The target was a minor tail protein, or possibly one domain of it. The site lay on a group of strands and two loops, where exposed backbone and a small hydrophobic patch sat among charged side chains. The binder was an antibody Fv, and its heavy and light chains, like the target, are numbered sequentially here. All structures and binding effects were computed, and none was measured.

Target sequence: MAEGWTKDPGAKLDYHFDWIRWLEAGESITTSTFEVTAGLTVENTENVATNTTVWLSGGQRGQAYTITNRVVTSAGRIDERSAILRVRDR

Starting design: VH: EVQLQQSGAELVRAGSSVKMSCKASGYTFTKWVINWVKQRPGQGLEWIGYIVTLNGEGKYNEKFKGKTTLTVDKSSSTAYMQLRSLTSEDSAVYFCARNGGGGYQYAFAYWGQGTTLTVSS VL: DIQMTQTTSSLSASLGDRVTISCRASQDISNYLNWYQQKPDGTVSLLIYYASNLLSGVPSRFSGSGSGTDYSLTISNLEQEDIATYFCQQSSSYPTTFGGGTKLEIK

Folding the sequences together gives this model.
């Protein structure tokens, strides 16, 4: 989703990936990692059985950044998803 | 169909290292971890760990940390296991295996044929 | 770590017999229990997952049962091709662990 996320330049905000529709019955996320385009700072991360969360700060005004979440599940499946974060111009 | 083809038998001297391979086919290699399992003669099976094929990160059974390094070459769909500082305790058959997905409730649905390692003193 | 115990290491039976192989976990594994067959040539195959689900293509004379800490594999109407070693495995938590195996021979 290219338009899913925004933040103000000075904000520190949490962003969320919902994996429930991709997961099979009884399957849970066991490992979650995040990669972000240079210019953003990852402040914290967490995951629960079906969802992952990243806290992001920084970024230049008017720039767009890619956030990639990579997961490994209890079934040994691997996938990654990305979102675009746009830092507001003002 | 999913297949895991392992490298041939190894005879190596104590104190040296060995690297064996597991070539995967019939599925998208980077979508599944590869597990490794040890079987000593006349004994049960021990899980060594798995490699995350997408990024090369390993998860290890604590018993095998320091002995074992798991790696991957995505371009050839091949996982590798290196064993260091070999002793007679390392003489075993080593299998690679892949999970069967959530429907199989974390079972190892696909197995390689095994690689026999003999460590001589 | 969860320990898996197969108290019978070797078992001898006649063709046509019904045999039962037991597996015990050191703690509740909530039916995350799998059974594997290792043929004499060393080939390992999954037979049963989640305690009782038979893998497609496995003969119906194989069945699994149990719950909690106590599980069993039953082979009815034993055939020559059933000569193998049978391993249970818990997949409830890491490290995943296996029983010591039960070697089945036809007398």
């Amino acid at each position: 989703m290219a338009e899913g996320w925004t933040k103000d330049p000075g904000a520190k905000l949490d962003y969320h990936f919902d994996w429930i529709r991709w997961l099979e019955a009884g399957e849970s996320i066991t490992t979650s990692t995040f990669e972000v385009t240079a210019g953003l700072t990852v402040e914290n991360t967490e995951n629960v059985a079906t969802n992952t969360t990243v806290w992001l700060s920084g970024g230049q005004r008017g720039q767009a950044y890619t956030i990639t979440n990579r997961v490994v599940t209890s079934a040994g499946r691997i996938d990654e998803r990305s979102a675009i974060l746009r830092v507001r111009d003002r | 169909e999913v297949q895991l083809q392992q490298s041939g038998a190894e005879l190596v001297r104590a104190g040296s290292s060995v690297k064996m391979s597991c070539k995967a086919s019939g599925y998208t290699f980077t979508k599944w971890v590869i597990n490794w399992v040890k079987q000593r003669p006349g004994q049960g099976l021990e899980w060594i760990g798995y490699i995350v094929t997408l990024n090369g990160e390993g998860k290890y059974n604590e018993k095998f940390k320091g002995k074992t390094t798991l790696t991957v070459d995505k371009s050839s769909s091949t996982a590798y296991m290196q064993l260091r500082s070999l002793t007679s305790e390392d003489s075993a058959v080593y299998f690679c295996a892949r999970n069967g997905g959530g429907g199989y409730q974390y079972a190892f649905a696909y197995w390689g044929q095994g690689t026999t390692l003999t460590v001589s003193s | 770590d969860i320990q898996m115990t197969q108290t019978t290491s070797s078992l001898s039976a006649s063709l046509g017999d019904r045999v039962t192989i037991s597996c015990r976990a050191s703690q509740d594994i909530s039916n995350y229990l799998n059974w594997y067959q290792q043929k004499p040539d060393g080939t390992v195959s999954l037979l049963i997952y989640y305690a009782s689900n038979l893998l497609s293509g496995v003969p119906s004379r194989f069945s699994g049962s149990g719950s909690g800490t106590d599980y069993s594999l039953t082979i009815s109407n034993l055939e020559q091709e059933d000569i193998a070693t049978y391993f249970c495995q818990q997949s409830s938590s890491y490290p995943t662990t296996f029983g010591g195996g039960t070697k089945l021979e036809i007398k």

At the start, all steady contacts came from the heavy chain. In CDR-H1, heavy Lys31 and Val33 formed backbone-to-backbone hydrogen bonds with target Ile78 and Gly76, respectively. Heavy Lys31 also made a salt bridge with target Asp79, and heavy Trp32 rested against target Arg77. CDR-H2 covered target Arg70, Val72 and Ile78, while CDR-H3 reached the target loops at Glu24, Gly26, Ser74 and Ala75. This design was the first baseline, and a variant replaced the baseline only if it was predicted to do better.

The first round put asparagine in place of heavy Gly103 in CDR-H3 and phenylalanine in place of light Tyr94 in CDR-L3. The variant came out about level in the prediction, so the baseline stayed. Neither position held a steady contact with the target before or after, which probably explains why an added amide and a lost hydroxyl made little difference.

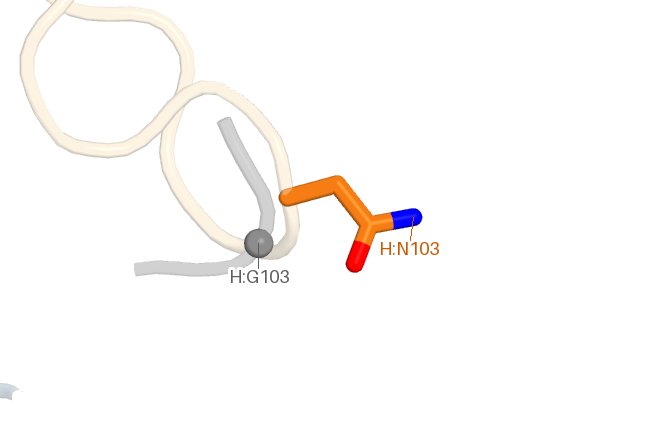
Asparagine in place of heavy Gly103, with no target residue near enough to draw; close-ups show the old side chain in gray, the new one in orange and any target residues in blue. Each close-up shows one of several predicted models, with close polar atoms joined by dashes; some don't hold up in repeat predictions, and the text doesn't count them.

Round two tried lysine in place of heavy Leu54 in CDR-H2. It was expected to be a weaker binder and was dropped. The leucine had lain against target Arg70 and Ile78, whereas the variant could not be placed on the target with confidence. Lysine would bring a positive charge near the arginine and remove a branched hydrophobic partner for the isoleucine, and either could have hurt.

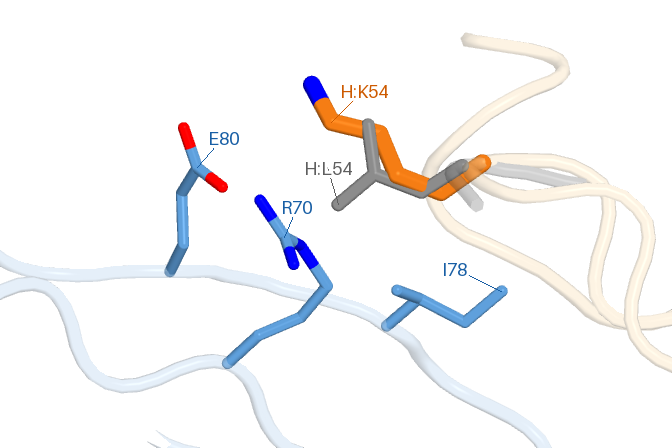
Lysine in place of heavy Leu54, with target Arg70, Ile78 and Glu80.

Round three combined glutamate in place of heavy Val52 in CDR-H2 with arginine in place of heavy Asn99 in CDR-H3. The pair came out behind in the prediction and was set aside. The valine had touched target Val72 and Ile78, and the asparagine had sat against target Ala75. No reliable pose emerged for the variant. Both new side chains were longer and charged, so crowding or burial of charge was plausible, but neither change could be blamed alone.

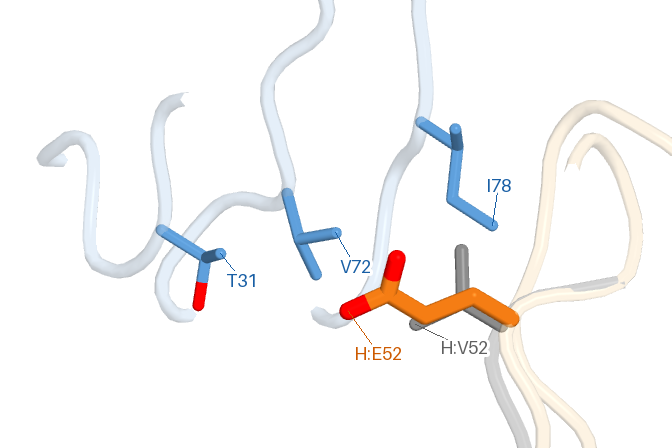
Glutamate in place of heavy Val52, with target Thr31, Val72 and Ile78.

In round four, glutamine in place of heavy Asn55 in CDR-H2 gave a design expected to be a stronger binder, and it became the baseline. The asparagine had leaned on target Arg70. Glutamine kept that contact and added a hydrogen bond to target Thr33. Its extra methylene group probably let the same amide reach a partner that had been too distant.

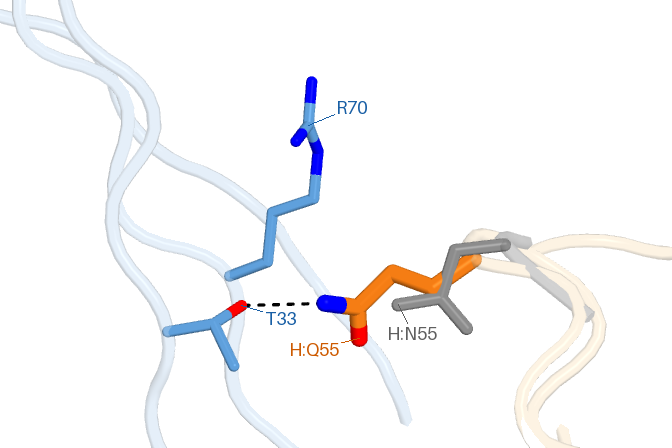
Glutamine in place of heavy Asn55, with target Thr33 and Arg70.

Round five placed isoleucine in place of heavy Thr30 in CDR-H1 and proline in place of heavy Val52. This variant fell far behind in the prediction and was discarded. The threonine had only grazed target Ile78, while the valine had rested on both Val72 and Ile78, and the variant's position on the target was uncertain. Proline restricts the backbone and lacks an amide hydrogen, so it may have distorted CDR-H2, although the isoleucine could also have contributed.

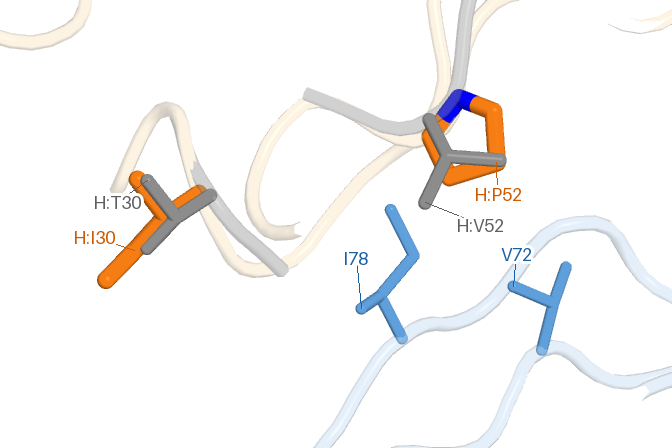
Proline in place of heavy Val52 and isoleucine in place of heavy Thr30, laid onto the earlier design's pose, with target Val72 and Ile78.

Round six tested aspartate in place of heavy Thr53 in CDR-H2. A much weaker binder was predicted, and the baseline stood. The threonine had made only glancing contact with target Ile78, yet without it no convincing pose was found. A carboxylate may have been costly beside that hydrophobic side chain, or the threonine may have helped shape its own loop.

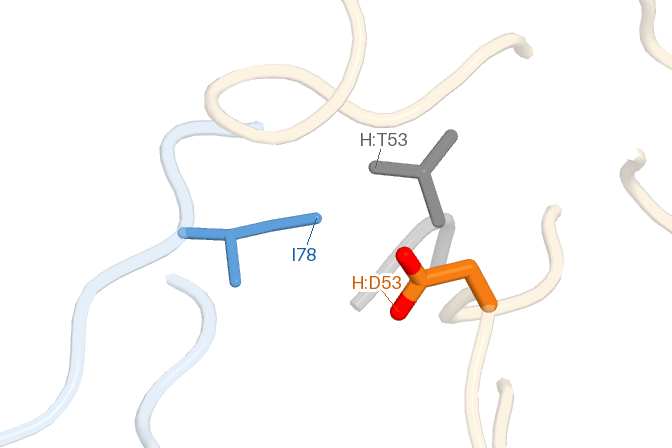
Aspartate in place of heavy Thr53, with target Ile78.

Round seven paired lysine in place of heavy Trp32 in CDR-H1 with tyrosine in place of heavy Val52. The prediction put it far behind, and neither change was kept. The tryptophan had lain against target Arg77, a pairing that generally suits an aromatic ring, and the valine against target Val72 and Ile78. The variant had no dependable pose. Lysine might have repelled the arginine, and tyrosine might have been too bulky, but the two effects were not separated.

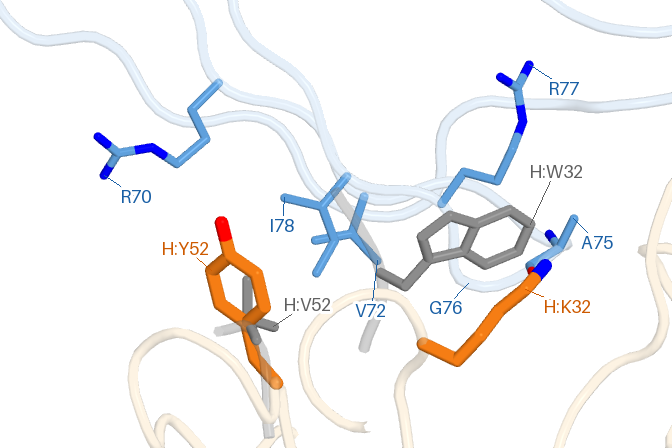
Tyrosine in place of heavy Val52 and lysine in place of heavy Trp32, with target residues including Val72, Arg77 and Ile78.

In round eight, tyrosine in place of heavy Leu54 was expected to make a much weaker binder, so the leucine stayed. In the baseline it fitted against target Arg70, Ile78 and Glu80, while the tyrosine variant could not be confidently positioned. Together with the lysine result, this suggested a need for a nonpolar side chain of moderate size, which neither a charged chain nor a large ring supplied.

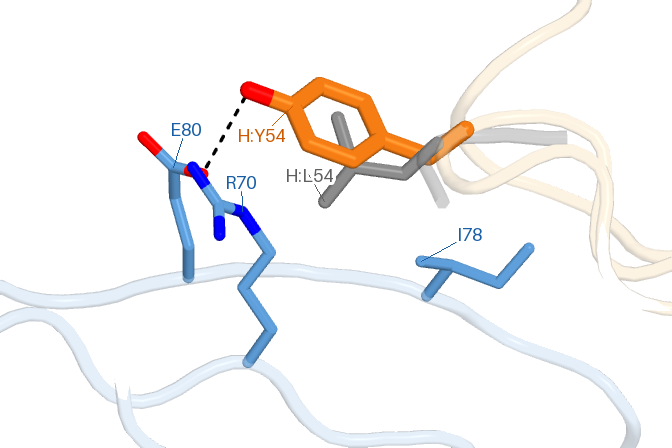
Tyrosine in place of heavy Leu54, with target Arg70, Ile78 and Glu80.

Round nine introduced arginine in place of heavy Tyr106 in CDR-H3. It came out ahead in the prediction and was carried forward. The tyrosine had hydrogen-bonded to target Ser74 and the backbone of target Gly26, and had pressed against Ser74 and Ala75. Arginine kept only the packing against Ser74, so the contacts did not explain the gain. Longer-range attraction to the target's acidic loop, which carries Glu24 and Glu27, was one possibility, though no salt bridge appeared.

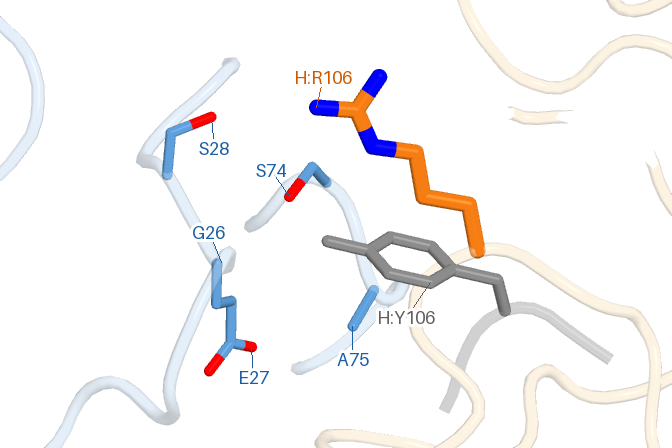
Arginine in place of heavy Tyr106, with target Gly26, Glu27, Ser28, Ser74 and Ala75.

Round ten put isoleucine in place of heavy Val33 in CDR-H1 and aspartate in place of heavy Val52. The result was expected to be a stronger binder, and both changes entered the baseline. Isoleucine preserved the backbone hydrogen bond with target Gly76 and the packing against Gly76 and Ile78. Aspartate only brushed target Val72 and Ile78, where valine had made fuller contact. Elsewhere, heavy Asn99 gained a hydrogen bond to the backbone of target Ala75. The larger isoleucine may have compensated for the looser fit at heavy position 52, but it remained unknown whether aspartate helped or was merely tolerated.

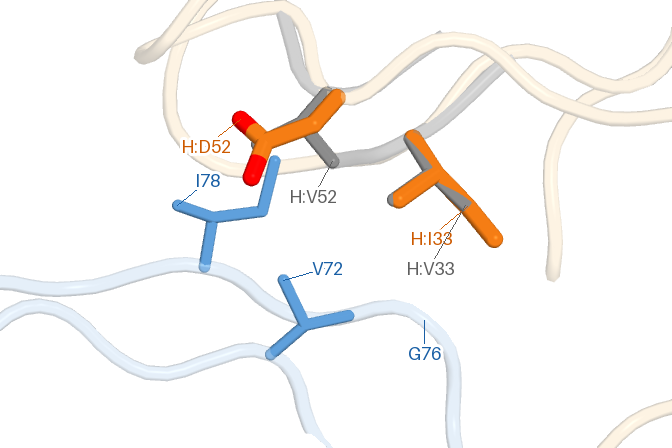
Isoleucine in place of heavy Val33 and aspartate in place of heavy Val52, with target Val72, Gly76 and Ile78.

In round eleven, glutamine in place of light Ser92 in CDR-L3 left predicted binding about the same and was not adopted. Neither residue engaged the target steadily, so the longer polar side chain apparently found nothing useful to reach.

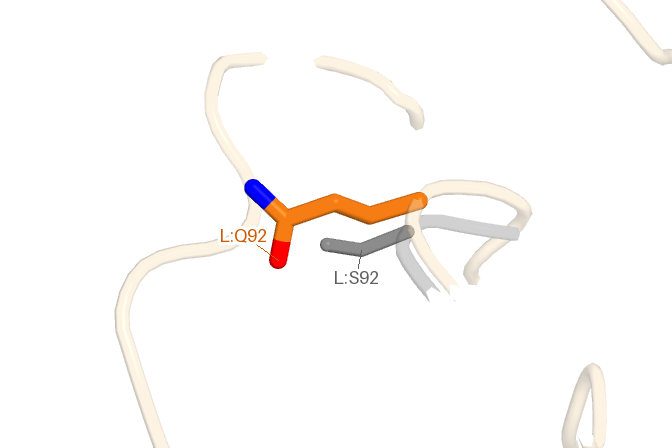
Glutamine in place of light Ser92, with no target residue close enough to show.

Round twelve combined asparagine in place of heavy Glu57 in CDR-H2 with alanine in place of heavy Gly100 in CDR-H3. The design moved ahead in the prediction and became the baseline. Neither position had a steady target contact in either form. However, heavy Tyr104 now settled against target Ala25 and Gly26, while the backbone of heavy Gly102 lost its hydrogen bond to target Glu24. Alanine may have shifted or stiffened CDR-H3, and removing a negative charge may have suited a target with several acidic residues. Neither change was tested alone.

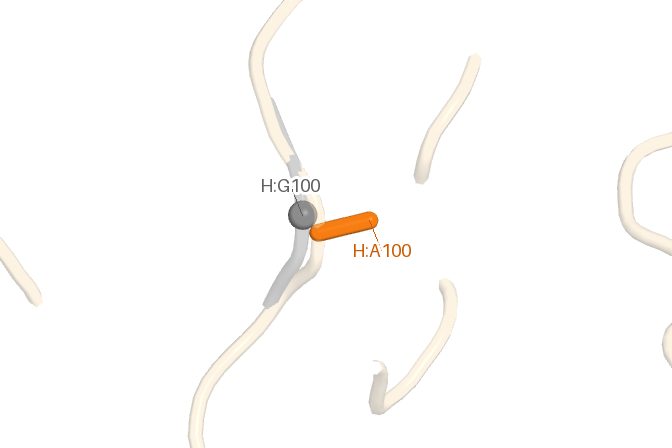
Alanine in place of heavy Gly100, with no target residue within drawing range.

Round thirteen tried isoleucine in place of heavy Phe29 in CDR-H1 and proline in place of light Ser93 in CDR-L3. The variant was expected to be a weaker binder and was rejected. Both positions lacked steady contact with the target before and after, but heavy Tyr104 lost its hold on target Ala25 and Gly26. That pointed to an indirect effect, perhaps through the packing that supports the loops.

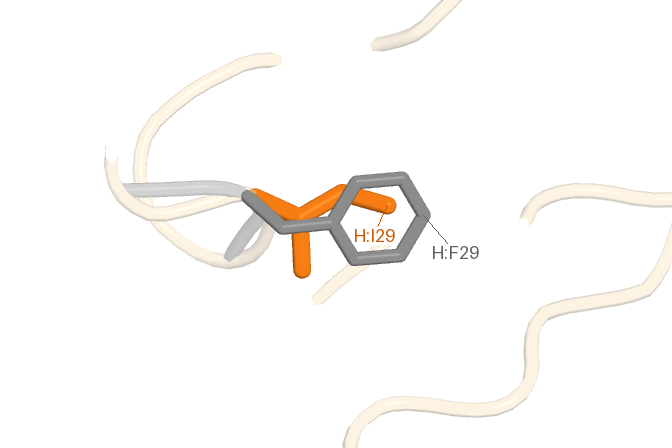
Isoleucine in place of heavy Phe29, with no target residue near enough to appear.

Round fourteen tested proline in place of light Ser93 by itself. It too came out behind in the prediction, and serine was retained. The position again made no steady target contact. This time heavy Tyr104 kept its contacts and heavy Gly102 regained its backbone hydrogen bond to target Glu24, so the interface did not account for the decline. Proline alone was enough to set the design back, possibly by constraining CDR-L3, which left the effect of the earlier heavy Phe29 change unresolved.

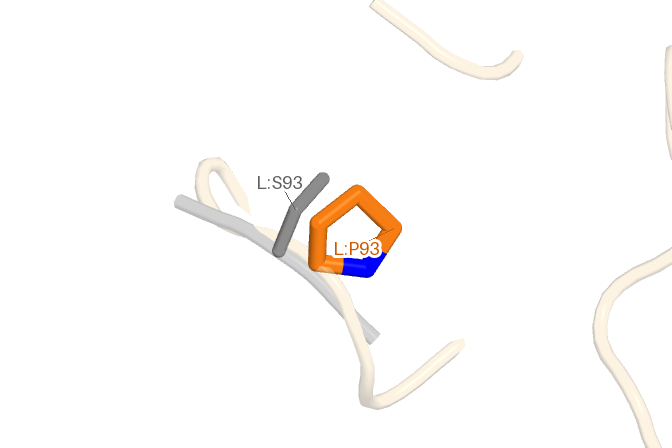
Proline in place of light Ser93, with no target residue close enough to draw.

In round fifteen, aspartate in place of heavy Phe108 in CDR-H3 came out roughly even in the prediction, and the baseline was unchanged. Neither side chain touched the target consistently, which may be why so large a chemical change had little effect. The result did not establish whether the antibody's own stability would tolerate it.

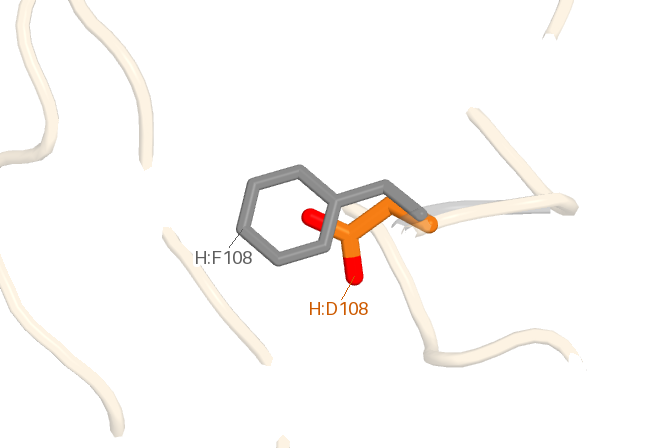
Aspartate in place of heavy Phe108, with no target residue near enough to show.

Round sixteen put arginine in place of heavy Lys31 in CDR-H1. The variant was expected to bind about as well as the baseline, and lysine stayed. Both residues made the backbone hydrogen bond with target Ile78 and the salt bridge with target Asp79, suggesting that either long, positively charged side chain could serve.

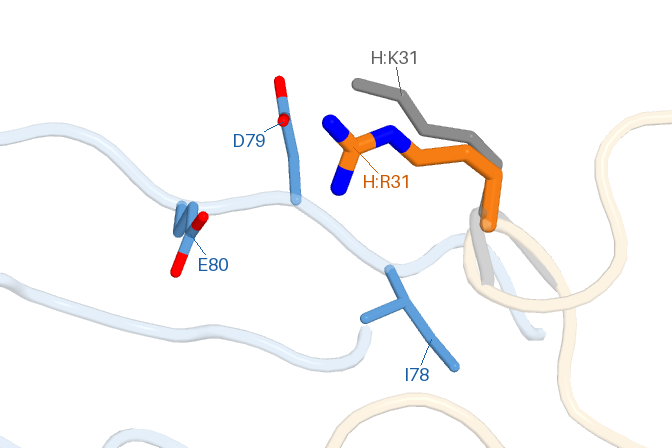
Arginine in place of heavy Lys31, with target Ile78, Asp79 and Glu80.

The best design overall was the baseline set in round twelve. It differed from the start only in the heavy chain, where it carried Ile33, Asp52, Gln55, Asn57, Ala100 and Arg106. It came out far ahead of the starting design in the prediction, although its interface was modelled with only moderate confidence.

Final design: VH: EVQLQQSGAELVRAGSSVKMSCKASGYTFTKWIINWVKQRPGQGLEWIGYIDTLQGNGKYNEKFKGKTTLTVDKSSSTAYMQLRSLTSEDSAVYFCARNAGGGYQRAFAYWGQGTTLTVSS VL: DIQMTQTTSSLSASLGDRVTISCRASQDISNYLNWYQQKPDGTVSLLIYYASNLLSGVPSRFSGSGSGTDYSLTISNLEQEDIATYFCQQSSSYPTTFGGGTKLEIK

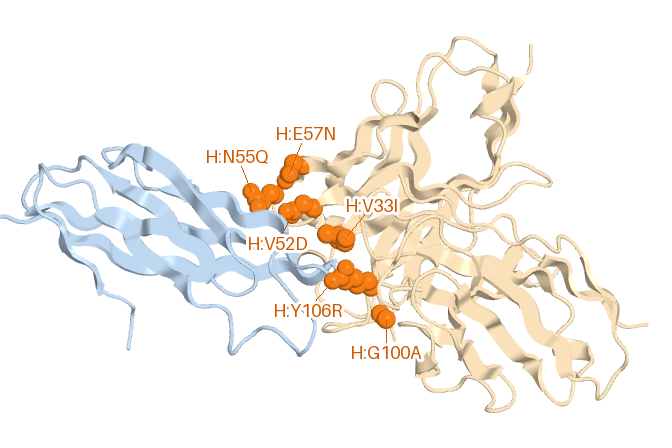
The whole final complex, with the target in pale blue, the binder in pale orange and the side chains that differ from the start as orange spheres.

The predictions favored an interface carried by the heavy chain, with the CDR-H1 backbone paired to target Gly76 and Ile78. In that loop, the preferred designs had lysine or arginine at heavy 31 facing target Asp79, tryptophan at heavy 32 against target Arg77, and a branched hydrophobic residue at heavy 33. In CDR-H2, the predictions favored leucine at heavy 54 and glutamine at heavy 55, whose amide reached target Thr33. In CDR-H3, arginine was preferred to tyrosine at heavy 106, while heavy Asn99 held target Ala75 and heavy Tyr104 covered target Ala25 and Gly26. Heavy Ile33 with Asp52, and heavy Asn57 with Ala100, were supported only as pairs.

The predictions argued against lysine or tyrosine at heavy 54, aspartate at heavy 53 and proline at light 93. Glutamate, proline and tyrosine at heavy 52 each fell behind alongside another change, so a compact residue such as valine or aspartate looked the safer choice beside target Val72 and Ile78.